# Reading a minibinder's interface with a YdhG-like protein

The starting design is a 90-residue, three-helix minibinder that lays its first two helices against a mostly helical patch of a YdhG-like domain-containing protein from Gammaproteobacteria. All structures here are predicted, and every outcome is calculated from the modelled interface rather than measured.

Target: MKPASVEDYIASKPPNAQQRLRELQSYLRATVAEAQDLLKWGKPALVDDGILFVYAAAKNHISLHPTPSVVAQLQNQLGSHEYSENTIKFPINEPIPSTLVTTIAELRVFEKNSLGIKWR

Starting binder: MSPRQTRRDLREGRGFVKFMRMTIRQIGPGSNIDYIDRLIRAADRFERRILREIRFMDPRSRREMERLLREFRRLLRELKRLFRELKRSR

In silico complex, binder last:
Amino acid sequence: MKPASVEDYIASKPPNAQQRLRELQSYLRATVAEAQDLLKWGKPALVDDGILFVYAAAKNHISLHPTPSVVAQLQNQLGSHEYSENTIKFPINEPIPSTLVTTIAELRVFEKNSLGIKWR
Amino acid sequence: MSPRQTRRDLREGRGFVKFMRMTIRQIGPGSNIDYIDRLIRAADRFERRILREIRFMDPRSRREMERLLREFRRLLRELKRLFRELKRSR
């Protein structure tokens, strides 16, 4: 059965993935208190007058999709984390880095609200 | 002017300072020209709006915004200079 909510999505995952998803969600929400937790394409999203982020659990990592511009702007700060055009990956067996995620969230919010950059 | 709007304006200004500084630090031949142009245009719009509103802020917030705008303007000048150099190199 497909999850009906972000809470159901998280609860459907193995324990390690649940822990990382809750960590990621908590850090993102600390920056975007008014955003709604919704499913988009069956995946957790934070939405506030448009999508801010989409994220998901895979077998060995958590993927965060902030926008291609956020990924490009932060390349030098991603350390050893894998990334691609609109994806930053966090190993499932390590704590989600709160400082990096906060920076990602702040930049995404700034780009949406001040630069008008839509999520894609 | 409401305190809530003043708080939003200060937060937005701090965002511009942070992300203009980040962009300046990273600017080079591979930089995204459209992104930098968008950042500059948004910064110009913010500055024009704040200059109209700042006289209506409470004195403490006005002083905070004035300090913020000094750094903001310095960064915007530098970003514009680097942007012009970047465009010439293309």
């Amino acid at each position: 059965m497909k999850p009906a909510s972000v809470e159901d999505y998280i609860a459907s995952k193995p324990p390690n993935a649940q822990q990382r998803l809750r960590e990621l969600q908590s850090y993102l929400r600390a920056t975007v208190a008014e955003a709604q937790d919704l499913l988009k394409w069956g995946k957790p999203a934070l939405v506030d007058d448009g999508i801010l982020f989409v994220y998901a659990a895979a077998k060995n990592h958590i993927s965060l999709h902030p926008t291609p511009s956020v990924v490009a702007q932060l390349q030098n700060q991603l350390g050893s984390h894998e990334y691609s055009e609109n994806t930053i990956k966090f190993p499932i067996n390590e704590p989600i880095p709160s400082t990096l995620v906060t920076t990602i969230a702040e930049l995404r919010v700034f780009e949406k609200n001040s630069l008008g950059i839509k999520w894609r | 002017m409401s305190p809530r709007q003043t708080r939003r304006d200060l937060r937005e200004g701090r965002g511009f300072v942070k992300f203009m500084r980040m962009t300046i630090r990273q600017i080079g031949p591979g930089s995204n020209i459209d992104y930098i142009d968008r950042l500059i245009r948004a910064a110009d719009r913010f500055e024009r709006r704040i200059l109209r509103e700042i006289r209506f802020m409470d004195p403490r917030s006005r002083r905070e915004m004035e300090r913020l705008l000094r750094e903001f303007r310095r960064l915007l000048r530098e970003l514009k200079r680097l942007f012009r150099e970047l465009k010439r190199s293309r």

On binder helix 1, Phe16 and Phe19 meet the target's Phe110, with Phe19 also reaching Glu106 and Leu107, while Met22 rests on target Leu74. Binder residues Glu12, Lys18, Thr23 and Gln26 add polar contacts. From helix 2, Tyr35 hydrogen-bonds to target Glu111, Arg38 holds the backbone of Leu115 and Gly116, and Leu39 touches Phe110.

## The surface around target Phe110

The first mutant, E12L+Y35Q, changes both contacting helices and comes out far behind in the prediction. Glu12 had hydrogen-bonded to target Ser114, which a leucine side chain cannot do, and glutamine lacks the ring that Tyr35 laid against Leu115 and Ile117. The mutant has no reliable placement on the target, so its contacts are unknown and neither mutation can be singled out.

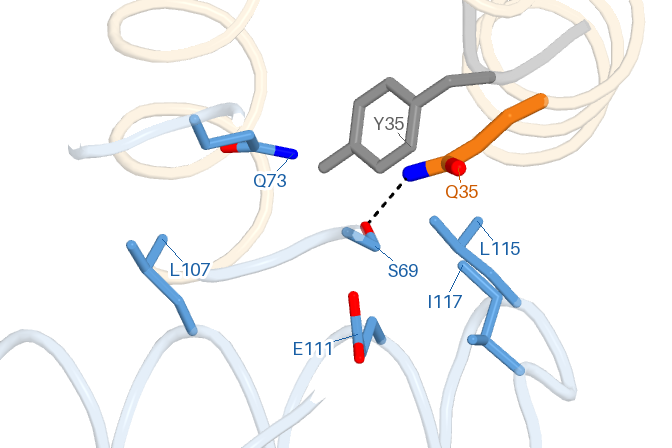
Y35Q, with the old side chain in gray, the new one in orange, and target residues including Glu111, Leu115 and Ile117 in blue. In every panel, a dashed line is a polar contact in that particular model; only those that persist from model to model count as bonds in the text.

With F19V, on helix 1, computed binding stays about level, and the start remains the running best. Valine keeps target Phe110 but no longer reaches Glu106 or Leu107. Its neighbors may compensate, since binder Met22 picks up Leu107 and Tyr35 gains a hydrogen bond to Gln73.

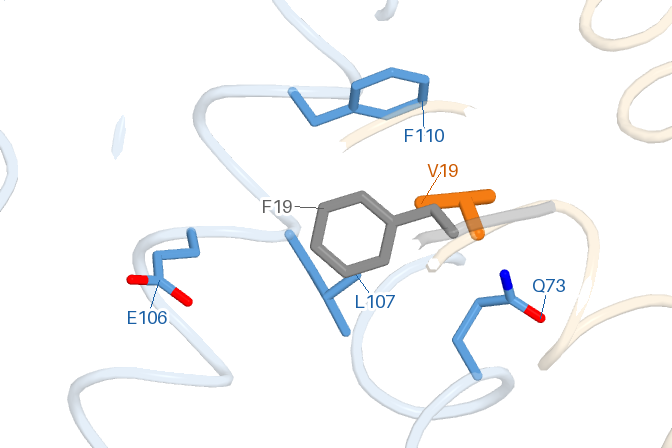
F19V beside target Gln73, Glu106, Leu107 and Phe110.

F19W makes the modelled interaction much stronger and becomes the running best. Tryptophan keeps phenylalanine's contacts with target Glu106, Leu107 and Phe110 and extends to Thr103, another turn along the same helix. The broader ring probably buries more surface, enough to outweigh the loss of binder Thr23's hydrogen bond to Gln73.

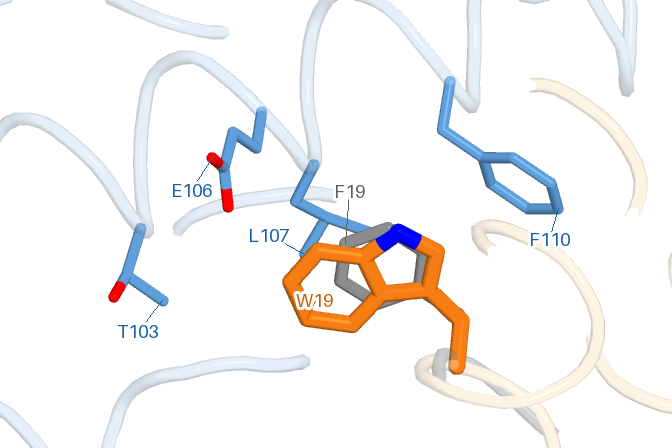
F19W beside target Thr103, Glu106, Leu107 and Phe110.

R8K, early in helix 1, makes little difference to the calculation and is not kept. Both side chains are positively charged, and neither has a lasting contact with the target.

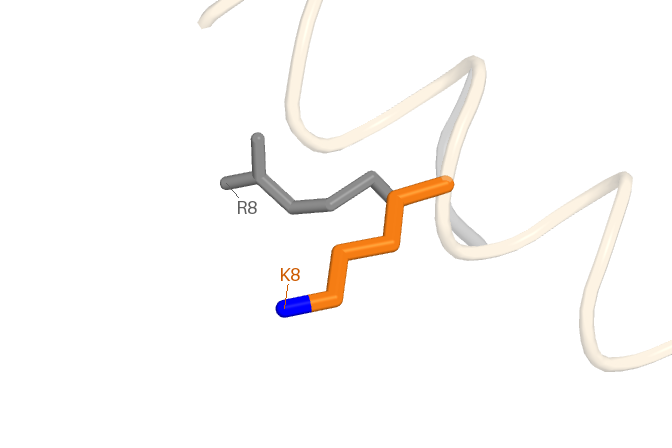
R8K, with no target residue close enough to draw.

## Helix 1 and its surroundings

M22L+L39V, on helices 1 and 2, is strongly disfavored by the calculation. In the running best, Met22 lies against target Gln73 and Leu74, and Leu39 against Phe110. Both replacements stay hydrophobic but are shorter and differently branched, so shape or reach may be the problem. With no dependable docked structure, that remains a guess.

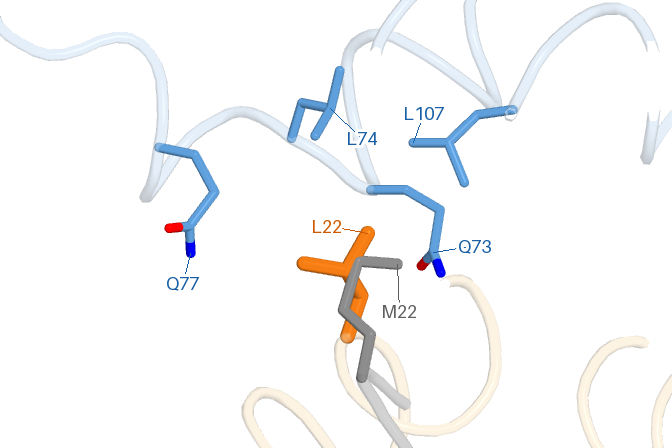
M22L near target Gln73, Leu74, Gln77 and Leu107.

Computed binding goes down with M20L+R60E. Neither position 20 on helix 1 nor position 60 on helix 3 steadily touches the target, before or after, so the contacts do not explain the result.

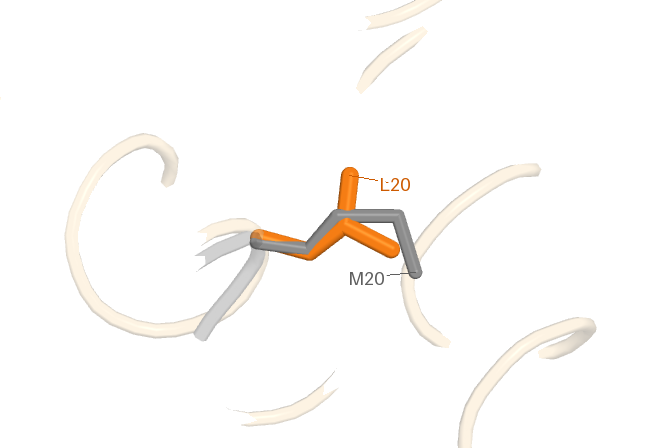
M20L, with no target residue near enough to appear.

E12Q+Q26H alters both ends of helix 1's contact strip and is expected to hurt. Gln12 preserves the hydrogen bond to target Ser114. His26, however, gives up glutamine's bond to the Gln73 backbone and only grazes Asn76 and Gln77. That is the visible loss, although removing the charge at position 12 could also contribute.

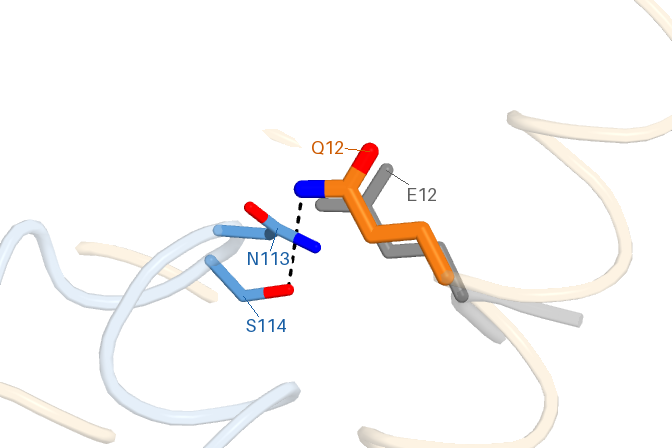
E12Q next to target Asn113 and Ser114.

With W19I, the modelled interaction gets much weaker. Isoleucine touches target Leu107 and Phe110 but lets go of Thr103 and Glu106. Binder Met22 gains Leu107 and Thr23 regains its bond to Gln73, yet on helix 2, Tyr35 loses Glu111 and Leu39 loses Phe110. A compact, branched side chain apparently cannot cover what tryptophan does, and the disturbance seems to spread across the interface.

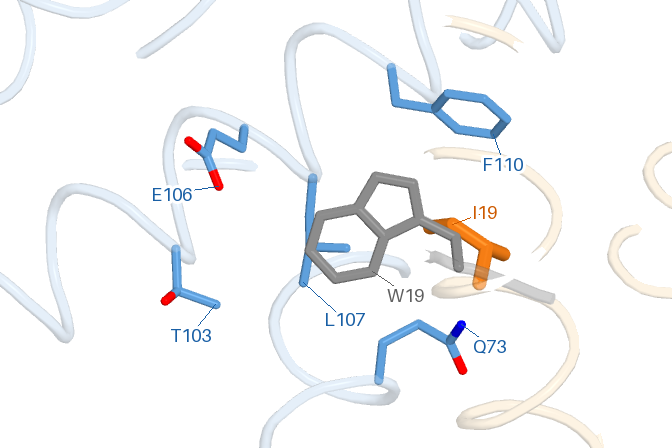
W19I among target Gln73, Thr103, Glu106, Leu107 and Phe110.

M22H comes out roughly even in the prediction, so Met22 stays. Histidine replaces the packing against target Gln73 and Leu74 with hydrogen bonds to the Gln73 backbone and to Gln77. Binder Thr23 also bonds to Gln73, while Tyr35 loses its packing against Glu111. This glutamine-rich edge seems to accept polar contacts in exchange for nonpolar ones.

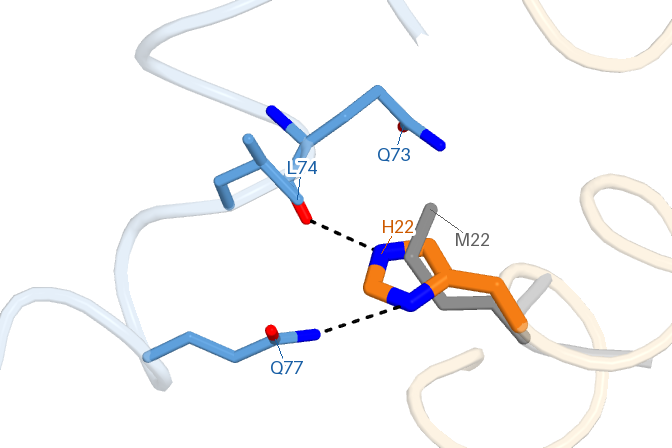
M22H alongside target Gln73, Leu74 and Gln77.

## The binder's aromatic positions

G30N+Y35N, in the connecting loop and helix 2, sends computed binding sharply down. Position 30 has no stable target contact either way. Asn35 keeps none of tyrosine's contacts with Ser69, Gln73, Glu111, Leu115 and Ile117. Binder Trp19 leaves Glu106 for Gln73, Glu111 and Leu115, and Leu39 loses Phe110. This suggests a rearrangement around the vacated space, though replacing a flexible loop glycine may matter too.

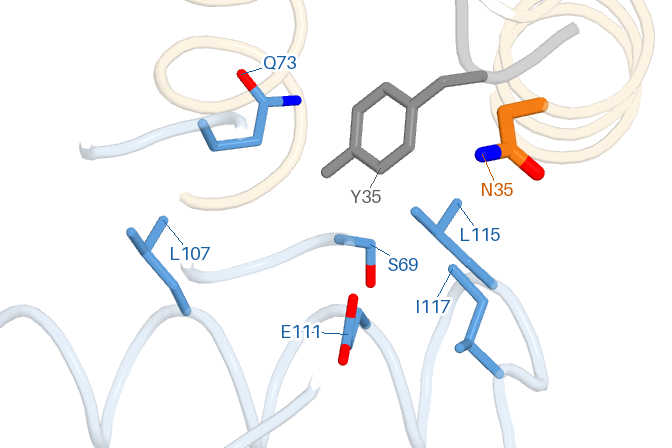
Y35N facing target Ser69, Gln73, Glu111, Leu115 and Ile117.

The calculation heavily disfavors T23S+Y35L. Ser23 hydrogen-bonds to target Gln73, which Thr23 only brushed, but of tyrosine's partners Leu35 retains just Ser69. Binder Trp19 shifts as in the previous mutant, Phe16 loses Ser114, and Arg38 loses Ile117. Hydrophobicity alone is probably insufficient at position 35, although the paired mutation prevents a clean test.

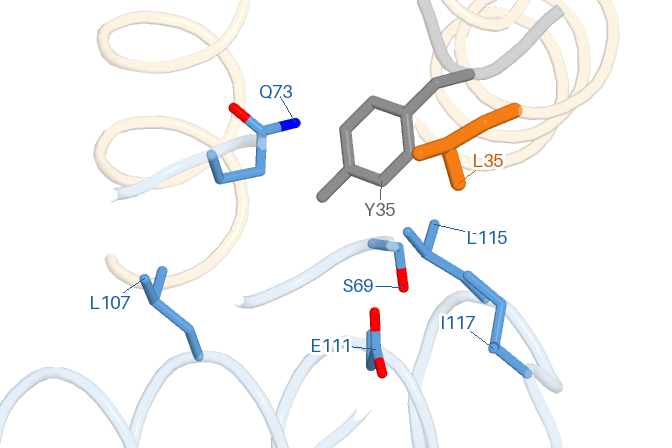
Y35L with target residues including Ser69, Glu111, Leu115 and Ile117.

F16L+W19K falls far behind the running best in the prediction. It removes both helix 1 rings that met target Phe110 and puts a charge where tryptophan covered Leu107. Lysine could in principle pair with target Glu106, but no trustworthy arrangement emerges from which to read new contacts.

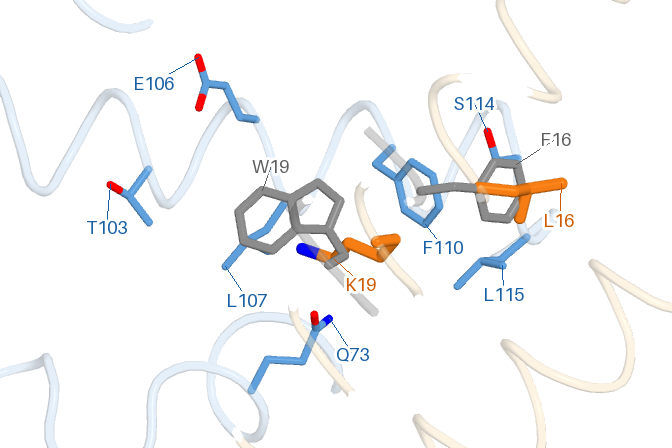
F16L+W19K near target Thr103, Glu106, Leu107, Phe110 and Ser114.

W19F+E66R is expected to hurt a great deal. Phenylalanine keeps target Glu106, Leu107 and Phe110 but falls short of Thr103, and binder Arg38 loses Ile117. Position 66, on helix 3, makes no consistent contact in either form. Since F19W alone gave a large predicted gain, its reversal is the likely cause.

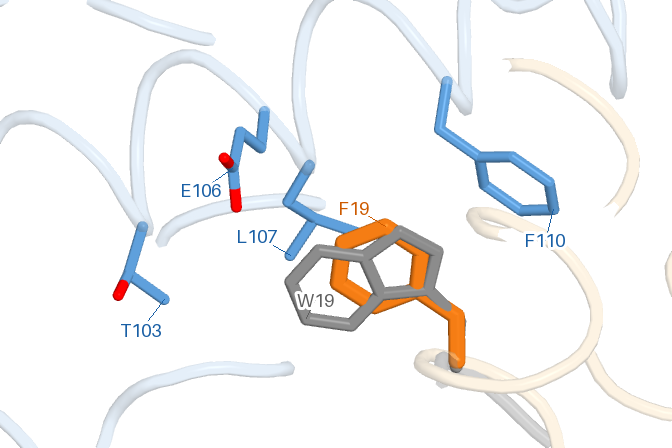
W19F against target Thr103, Glu106, Leu107 and Phe110.

On its own, F16L makes the modelled interaction much weaker. Leucine still touches target Phe110 but loses Ser114. Binder Glu12 also loses its hydrogen bond to Ser114, and Tyr35 loses both its bond to Glu111 and its contact with Ile117. The Phe16 ring may therefore help seat both helices, beyond the surface it covers itself.

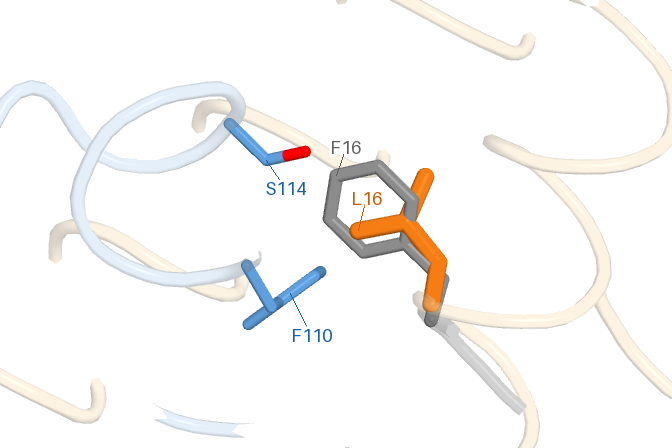
F16L beside target Phe110 and Ser114.

## The target's Gly116 loop and Gln73 edge

K18R+R38V leaves computed binding essentially unchanged and is not carried forward. On helix 1, Arg18 maintains lysine's salt bridge to target Glu106. On helix 2, Val38 merely skims Leu115, giving up arginine's backbone hydrogen bonds and its packing against Leu115 and Ile117. Binder Tyr35 also loses packing against Glu111. Either Arg38's contacts are worth less than they appear, or Arg18 offsets their loss.

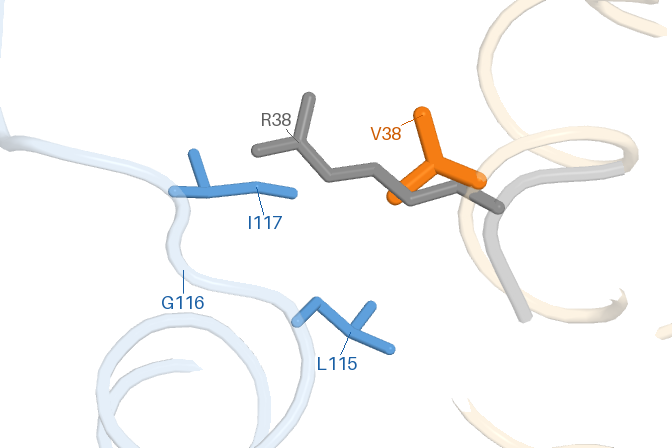
R38V by target Leu115, Gly116 and Ile117.

T23L+E85Q comes out ahead in the prediction, and both mutations join Trp19 in the running best. Leu23 on helix 1 only brushes target Gln73, as threonine did, and position 85 on helix 3 has no persistent contact before or after. Binder Leu39 moves from Phe110 to Leu115, against which Arg38 stops packing. A subtle reseating or the removal of a negative charge might help, but the contacts give no clear explanation and credit neither mutation alone.

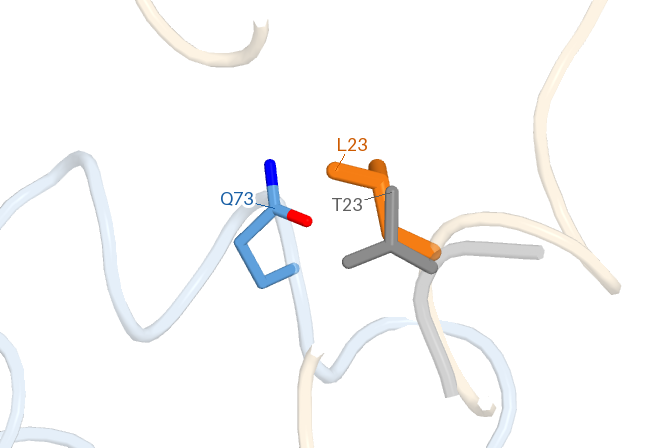
T23L next to target Gln73.

L23Y+Y35R is disfavored by the calculation. Tyr23 makes fuller contact with target Gln73 than leucine did. Arg35 hydrogen-bonds to Ser69 and keeps Ile117, but drops tyrosine's contacts with Gln73, Glu111 and Leu115, and forms no salt bridge to Glu111 despite its charge. Binder Leu39 regains Phe110, while Met22 loses Leu74 and Glu12 no longer nestles against Ser114. Losing Tyr35 plausibly outweighs the gains, though Tyr23 may carry its own cost.

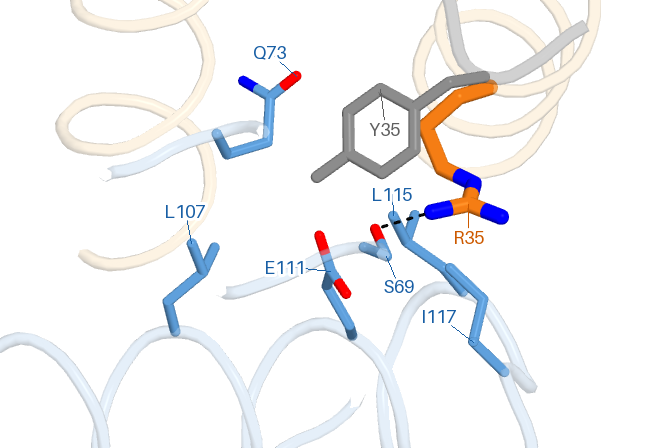
Y35R amid target Ser69, Gln73, Glu111, Leu115 and Ile117.

## The whole interface

The best design overall is F19W+T23L+E85Q. It comes out far ahead of the start in the prediction, and its interface is modelled with confidence.

Final binder: MSPRQTRRDLREGRGFVKWMRMLIRQIGPGSNIDYIDRLIRAADRFERRILREIRFMDPRSRREMERLLREFRRLLRELKRLFRQLKRSR

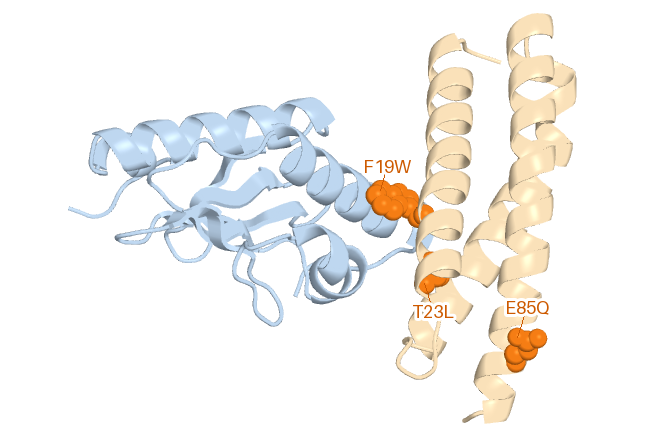
The final complex, with the target pale blue, the binder pale orange, and the side chains changed by F19W+T23L+E85Q as orange spheres.

The predictions favor a binder that covers the target's stretch from Thr103 to Ile117 with aromatic side chains. The clearest evidence is for tryptophan at binder position 19, spanning target Thr103 to Phe110, and phenylalanine at 16, against Phe110 and Ser114. Tyrosine also appears preferred at 35, where it combines ring packing on Leu115 and Ile117 with a hydrogen bond to Glu111, although every replacement there came with a second mutation.

The edges look more permissive. Position 22 accepts methionine or histidine, and either lysine or arginine at 18 pairs with target Glu106. Leu23 and Gln85 are favored as a pair.

The calculations argue against smaller side chains in place of Phe16 or Trp19, against replacing Tyr35, and against the pairs M22L+L39V, E12Q+Q26H and M20L+R60E. Even a swap between hydrophobic residues can cost much predicted binding here, so size and shape deserve as much attention as polarity.